Scientist: The target is apo-citrate lyase phosphoribosyl-dephospho-CoA transferase from Lutispora sp.: MDGIFQINDNQVVETAHHFFITICAVSGSGGMEVYMDKELLKVLAAREQRWEMRRSIVEKQQNCLITITLCVPLLYRTDEEFGILFLKLCNNFYKTLVFKGHQVCFENCIQGDDGPAVFISTETEAKEIKKICREAEESIIGGRILDIDVMDRDGSPVGRGDIGLPPRKCFICENPAAICVSRRLHSANEISKCVMQLKKLIESNNEQFNKSPLPLIKDVYEEKDGISDDNQVKM

The starting design is a 70-residue minibinder: MRERFDFREQLEAVFQVIESRGFSPERTQRAKEVAADLFANGSIDDYPLDFDGYIDPNEIVDYIIELLDA

Predicted structure:
Amino acid sequence: MDGIFQINDNQVVETAHHFFITICAVSGSGGMEVYMDKELLKVLAAREQRWEMRRSIVEKQQNCLITITLCVPLLYRTDEEFGILFLKLCNNFYKTLVFKGHQVCFENCIQGDDGPAVFISTETEAKEIKKICREAEESIIGGRILDIDVMDRDGSPVGRGDIGLPPRKCFICENPAAICVSRRLHSANEISKCVMQLKKLIESNNEQFNKSPLPLIKDVYEEKDGISDDNQVKM
Amino acid sequence: MRERFDFREQLEAVFQVIESRGFSPERTQRAKEVAADLFANGSIDDYPLDFDGYIDPNEIVDYIIELLDA
Repeated sequence: MDGIFQINDNQVVETAHHFFITICAVSGSGGMEVYMDKELLKVLAAREQRWEMRRSIVEKQQNCLITITLCVPLLYRTDEEFGILFLKLCNNFYKTLVFKGHQVCFENCIQGDDGPAVFISTETEAKEIKKICREAEESIIGGRILDIDVMDRDGSPVGRGDIGLPPRKCFICENPAAICVSRRLHSANEISKCVMQLKKLIESNNEQFNKSPLPLIKDVYEEKDGISDDNQVKM
Repeated sequence: MRERFDFREQLEAVFQVIESRGFSPERTQRAKEVAADLFANGSIDDYPLDFDGYIDPNEIVDYIIELLDA
């Protein structure tokens, strides 16, 4: 009995791709609320919260904003082990950005109701940042589980099309992700299997993390703000 | 007064447009499922529309139908 996919009941969360939230809807006489279950409403509220945070950060910083989220199904986005892997991947990206000489003027991390998010504001030009983000997605082992969003200092989004690239492909097949999502070309079990294989791949390549002396993004800023203390090395 | 974007209200408007199109029950349900996925998870890197901003609900429904029929 593996992943019997039912649109209603407890299996609704098993549609488990970041594009595949299934509405448990009972059509008949219901209003619009019948088609929006509590899980979807939580995701929409969390997305609204991130939208407000992104706007606030851009308004205060007046700089390009990078937003990183998990590009996996909701069940895995809220899983603690995936959250730990997420932060390690984000710290790797942050370290690369800083060591390449890009000025980071703000960073923060949150745990939203639909998963973790990392915010990084930088003085570097938005299209240049978008190219770096694409390069990181390709070079980080398992980087496809990241959704790295770039917002210009005026609040406008910067997408792959703005740097001459086609839309992202599905990580299960060669189709555009939009087609796979809209047509449900992959079963919940197929998606789950692919996500777990990707998790193992990331874990088995520990070396992209084990040699980093840098702390997690949150710790770096908390330590910097709180440091008046005479201790020597911060990790 | 602060401006904010209400994702729930926008999705509700899209559902109303879908209902008004006279599709079969199966197609109506499928279009609503696609709409919910786009609003929950849409990214400008995957779709030509920016779901983090206001879009005419008719434009969104036309795009959904294009995806379903492509």

How does it sit?

Colleague: Everything here, structures and binding outcomes alike, is predicted from modeled complexes rather than measured. In the binder's first helix, F7 rests against target L44, R47, E48 and W51, while L11 and F15 cover target M36. Its second helix offers backbone hydrogen bonds to target R47. In the following loop, D45, D46 and D52 pair with target K130, R168, R47 and R54.

Scientist: The first step is F7L/N41L/G53Q. How does it fare?

Colleague: It underperforms the start in silico. The smaller L7 loses target L44 and W51, and L41 trades a hydrogen bond to target R77 for contact with target F19. Q53, in a loop, makes no lasting contact. Either loss could matter, and the start remains the running best.

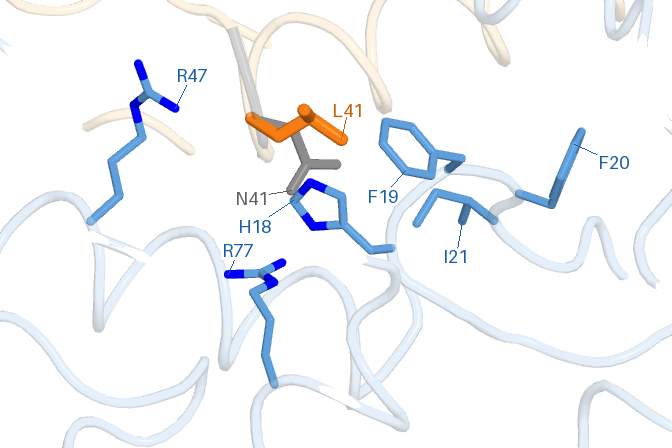
N41L near target F19, R47 and R77, with the old side chain gray, the new one orange and target residues blue. Dashes in these pictures mark polar contacts in a single prediction; some don't hold up in repeat predictions, and the text doesn't count them.

Scientist: What about E33D/G53Q?

Colleague: By the model, this is more likely to bind, and it becomes the running best. The shorter D33, in the second helix, keeps the salt bridge to target R184, and Q53 stays off the target. A backbone hydrogen bond to target R47 moves from binder A40 to L38. These small differences don't clearly explain the gain.

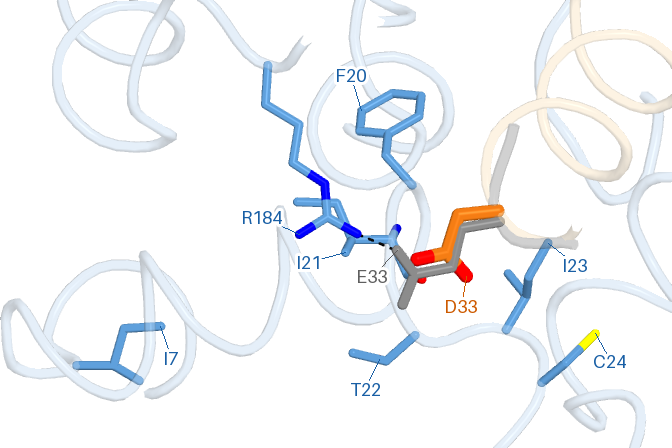
E33D beside target R184 and the stretch from F20 to C24.

Scientist: And F7L/N41L on that background?

Colleague: It underperforms by a wide margin in silico. L7 lacks the phenylalanine's contact with target W51, and L41 gives up target R77 for target F20 and R47. The binder shifts, its L38 and G42 losing their backbone bonds to R47. The running best stands.

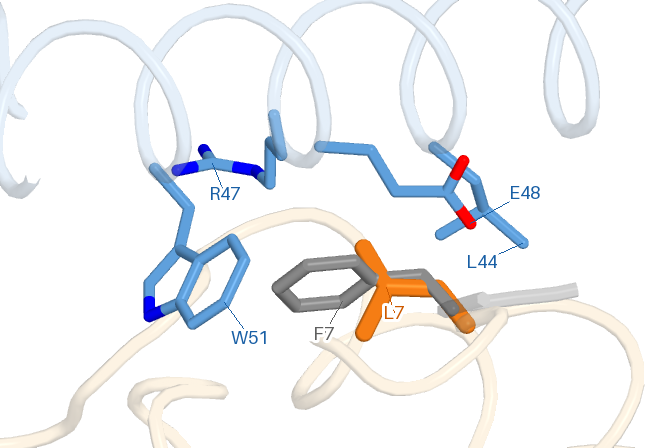
F7L among target L44, R47, E48 and W51.

Scientist: What does D33E/F51Q/A70I do?

Colleague: The model makes it far less likely to bind, so it is dropped. E33 still pairs with target R184, and Q51, in the loop, reaches target W51 and P157. However, terminal I70 loses the backbone bond to target R183, and as the binder shifts, its D45 lets go of target R168. No single mutation can be blamed.

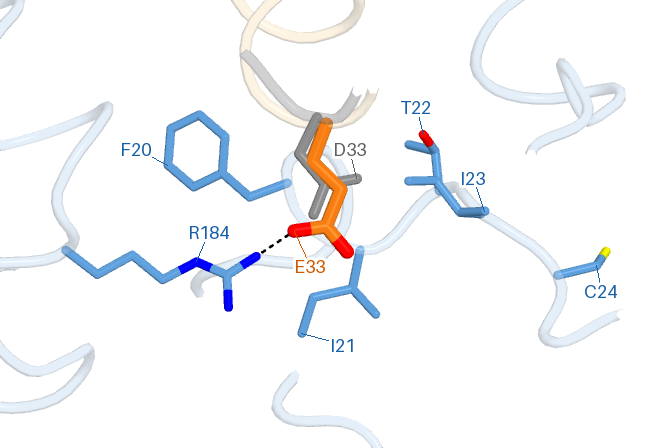
D33E with target R184, F20 and I21.

Scientist: Next is K32A/N41L, both in the second helix.

Colleague: That performs about level with the running best in silico and isn't kept. Where lysine had no stable contact, A32 meets target I23 and V34. L41 loses its bond to target R77 and only grazes the surface. A gain may offset a loss, or both mutations may matter little.

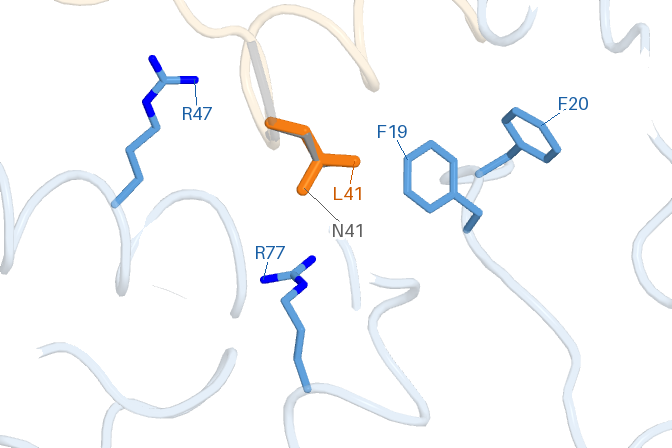
N41L facing target F19, F20, R47 and R77.

Scientist: How about Q29L/K32M in the same helix?

Colleague: By the model, it is about as likely to bind as before. L29 leans on target I23, M32 on target V34, and binder F15 gains target I21. Nonpolar side chains match these strands chemically, but the added contact brings no clear benefit, so the running best stays.

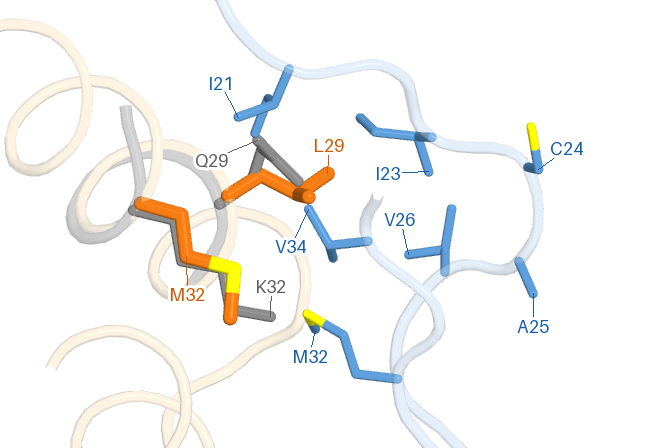
Q29L/K32M near target I21, I23, M32 and V34.

Scientist: And A36E/A40E, further along?

Colleague: This one underperforms in silico and is set aside. E36 keeps target L40 but loses target I23, while E40 presses against target L40 and V43. Charged carboxylates probably pay for shedding water beside these hydrocarbon side chains, a cost alanine avoids.

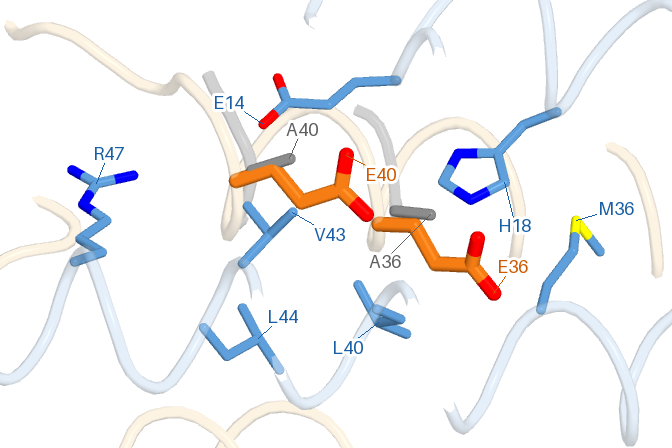
A36E/A40E next to target M36, L40, V43 and L44.

Scientist: What happens with R4P/F7L/N41G?

Colleague: It is much less likely to bind, by the model, and is discarded. Near the N-terminus, P4 replaces a salt bridge to target E52 with contact on target W51. L7 again misses W51, and G41 bonds to target R77 through its backbone. Every design with F7L so far has fallen, suggesting the aromatic ring matters, though position 41 always changes with it.

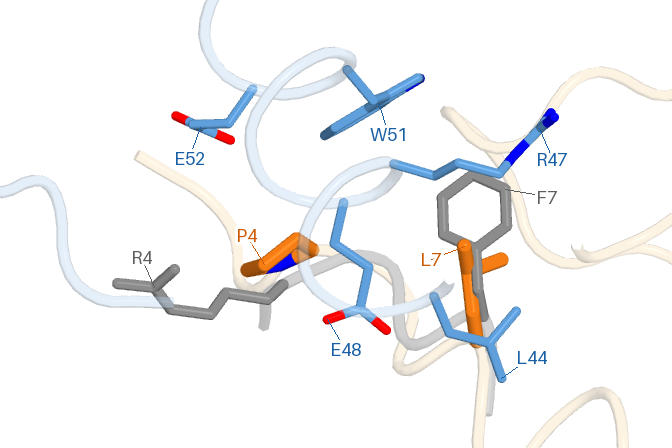
R4P/F7L beside target E48, W51 and E52.

Scientist: Then L11I/K32R?

Colleague: In silico, it underperforms the running best, which stays. I11, in the first helix, still touches target M36, and R32 reaches target I23, but binder L38 loses its bond to target R47. Isoleucine's branching may suit the helix less well, or arginine may be awkward against a nonpolar strand.

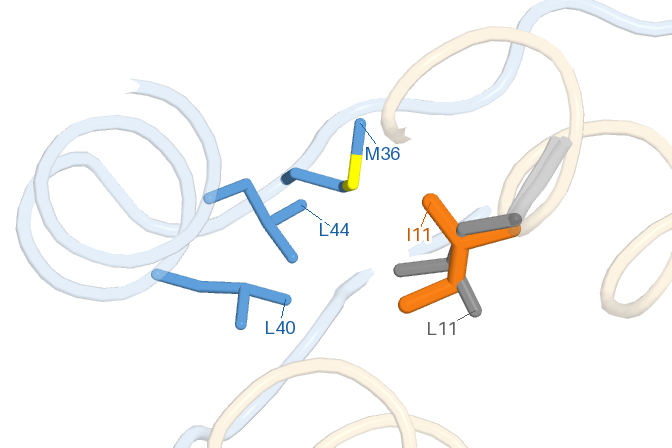
L11I near target M36, L40 and L44.

Scientist: What of L38R/A70Q?

Colleague: The model finds it less likely to bind, so neither mutation is kept. R38, in the second helix, touches target A178 and no longer bonds to target R47. Q70 exchanges the bond to target R183 for contact with target I179. Binder D46 and Y47 lose their packing against target R168 and A178, respectively, so the new arginine may crowd that loop.

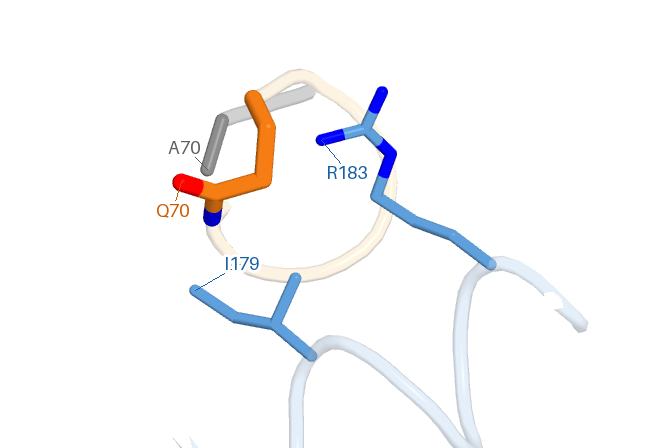
A70Q with target I179 and R183.

Scientist: How does D6N/K32A/F39L compare?

Colleague: It outperforms the running best in silico and takes its place. N6, just before the first helix, removes a negative charge near target E48. A32 settles against target I21, which binder F15, Q29 and A36 now also contact, and L39 keeps the backbone bond to target R47. Less repulsion and a closer fit are plausible reasons, but the credit can't be divided, and K32A brought no net gain alongside N41L.

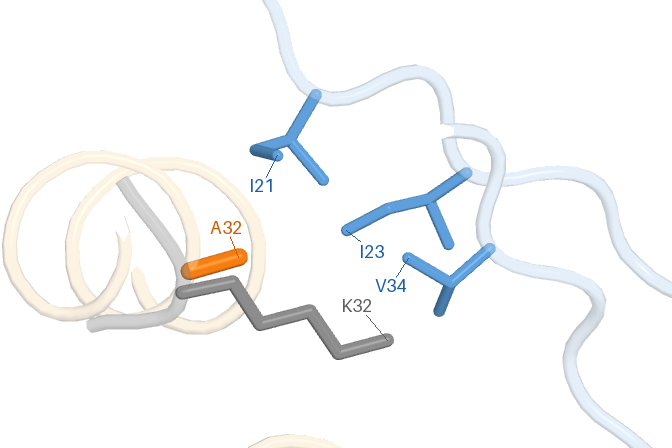
K32A facing target I21, I23 and V34.

Scientist: And F15Y/L67F, in the first and third helices?

Colleague: That is far less likely to bind, by the model, and is rejected. No reliable placement emerges, so the new contacts are unknown. F15 lay among target I21, V34 and M36, where a hydroxyl might be hard to bury. L67 sat against target S182 and R183, where a ring might be too bulky.

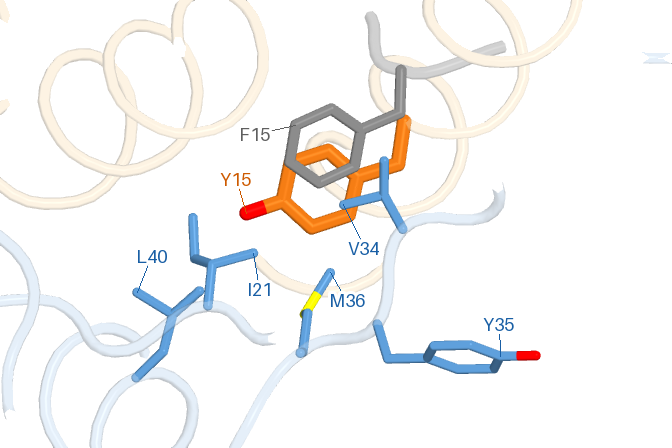
F15Y with target I21, V34, M36 and L40.

Scientist: What about S43A/D50F/D69I?

Colleague: It underperforms heavily in silico, leaving the running best in place. In the loop, A43 touches target R168 and F50 lies against target R47, while I69, in the third helix, hardly meets the target. Binder L38 loses R47, and I44 loses target P157. The new ring may disturb the bonding around R47, and removing acids may also hurt on this arginine-rich surface.

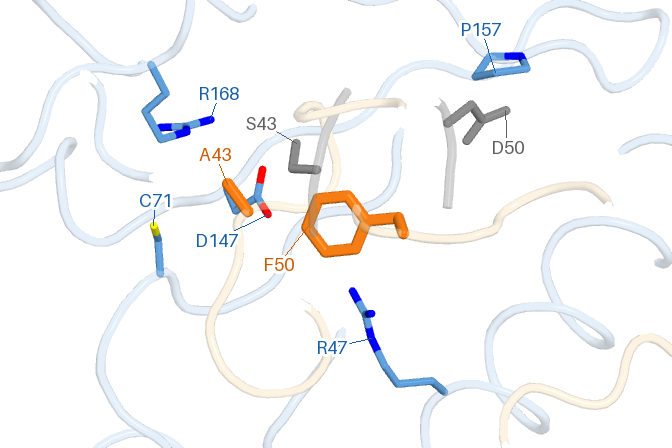
S43A/D50F near target R47, D147, P157 and R168.

Scientist: How does F7D/R8L/F51Y fare?

Colleague: The model rates it much less likely to bind, and it is dropped. The binder's position becomes too uncertain to read contacts. D7 puts a negative charge where a ring lay against target L44, E48 and W51, a likely mismatch. R8 had touched target M36 and L41, and F51 only brushed target R47, but those mutations may contribute too.

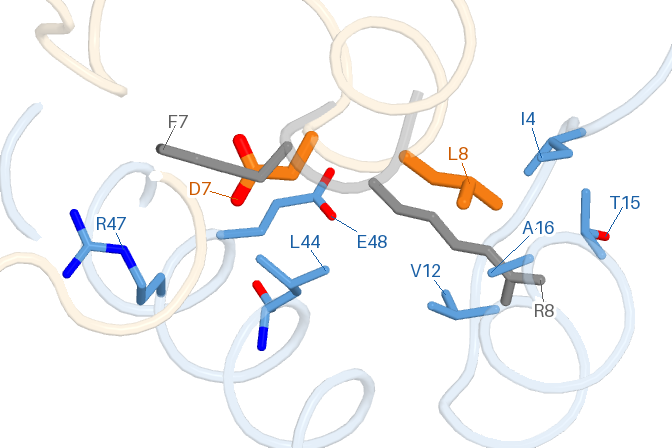
F7D/R8L shown with target L44, R47 and E48.

Scientist: And R2Y/Q29F/A70D?

Colleague: In silico it is roughly a tie, so it isn't adopted. Y2 trades a salt bridge to target E59 for contact with target W51. F29 spreads over target F5, E14, I21 and I23, but binder F15, A32 and A36 lose I21, so gains and losses may cancel. D70 loses the bond to target R183, suggesting that bond is dispensable.

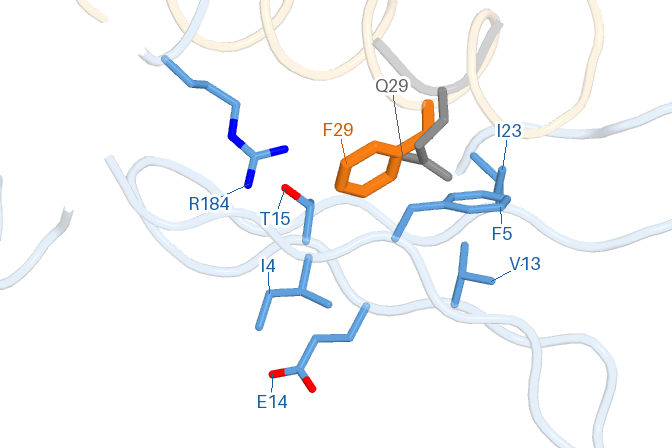
Q29F among target F5, E14 and I23.

Scientist: Which design comes out best overall?

Colleague: The one combining E33D/G53Q with D6N/K32A/F39L. Its modeled interface is confident, and by the model it is far more likely to bind than the start: MRERFNFREQLEAVFQVIESRGFSPERTQRAADVAADLLANGSIDDYPLDFDQYIDPNEIVDYIIELLDA

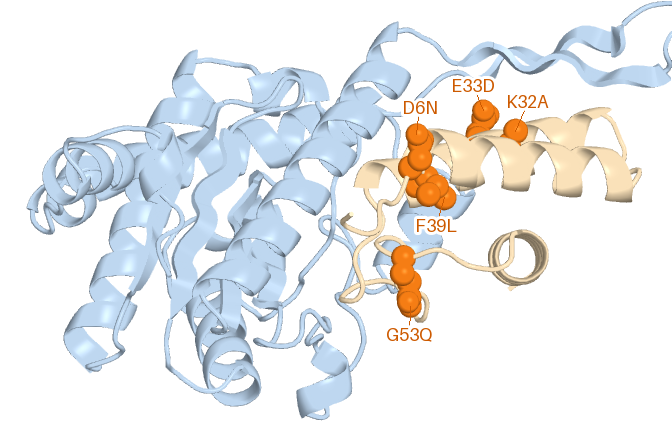
The whole final complex, with the target pale blue, the binder pale orange and side chains that differ from the start as orange spheres.

Scientist: So what does this target want from a binder?

Colleague: The predictions favor nonpolar first-helix anchors: phenylalanine at 7 against target L44 and W51, with L11 and F15 over target M36. They favor small side chains at 32, 36 and 40, and a second helix placed so the backbone of L38, L39 and G42 can bond to target R47. Binder D37, D45, D46 and D52 supply acids for the target's basic residues, while neutral N6 avoids repelling target E48.

They disfavor designs that replace F7, put glutamates at 36 and 40, or add bulk at 15, 38, 50 or 67, though all these mutations come in combinations. Extra nonpolar contact at 29 brings no clear predicted gain.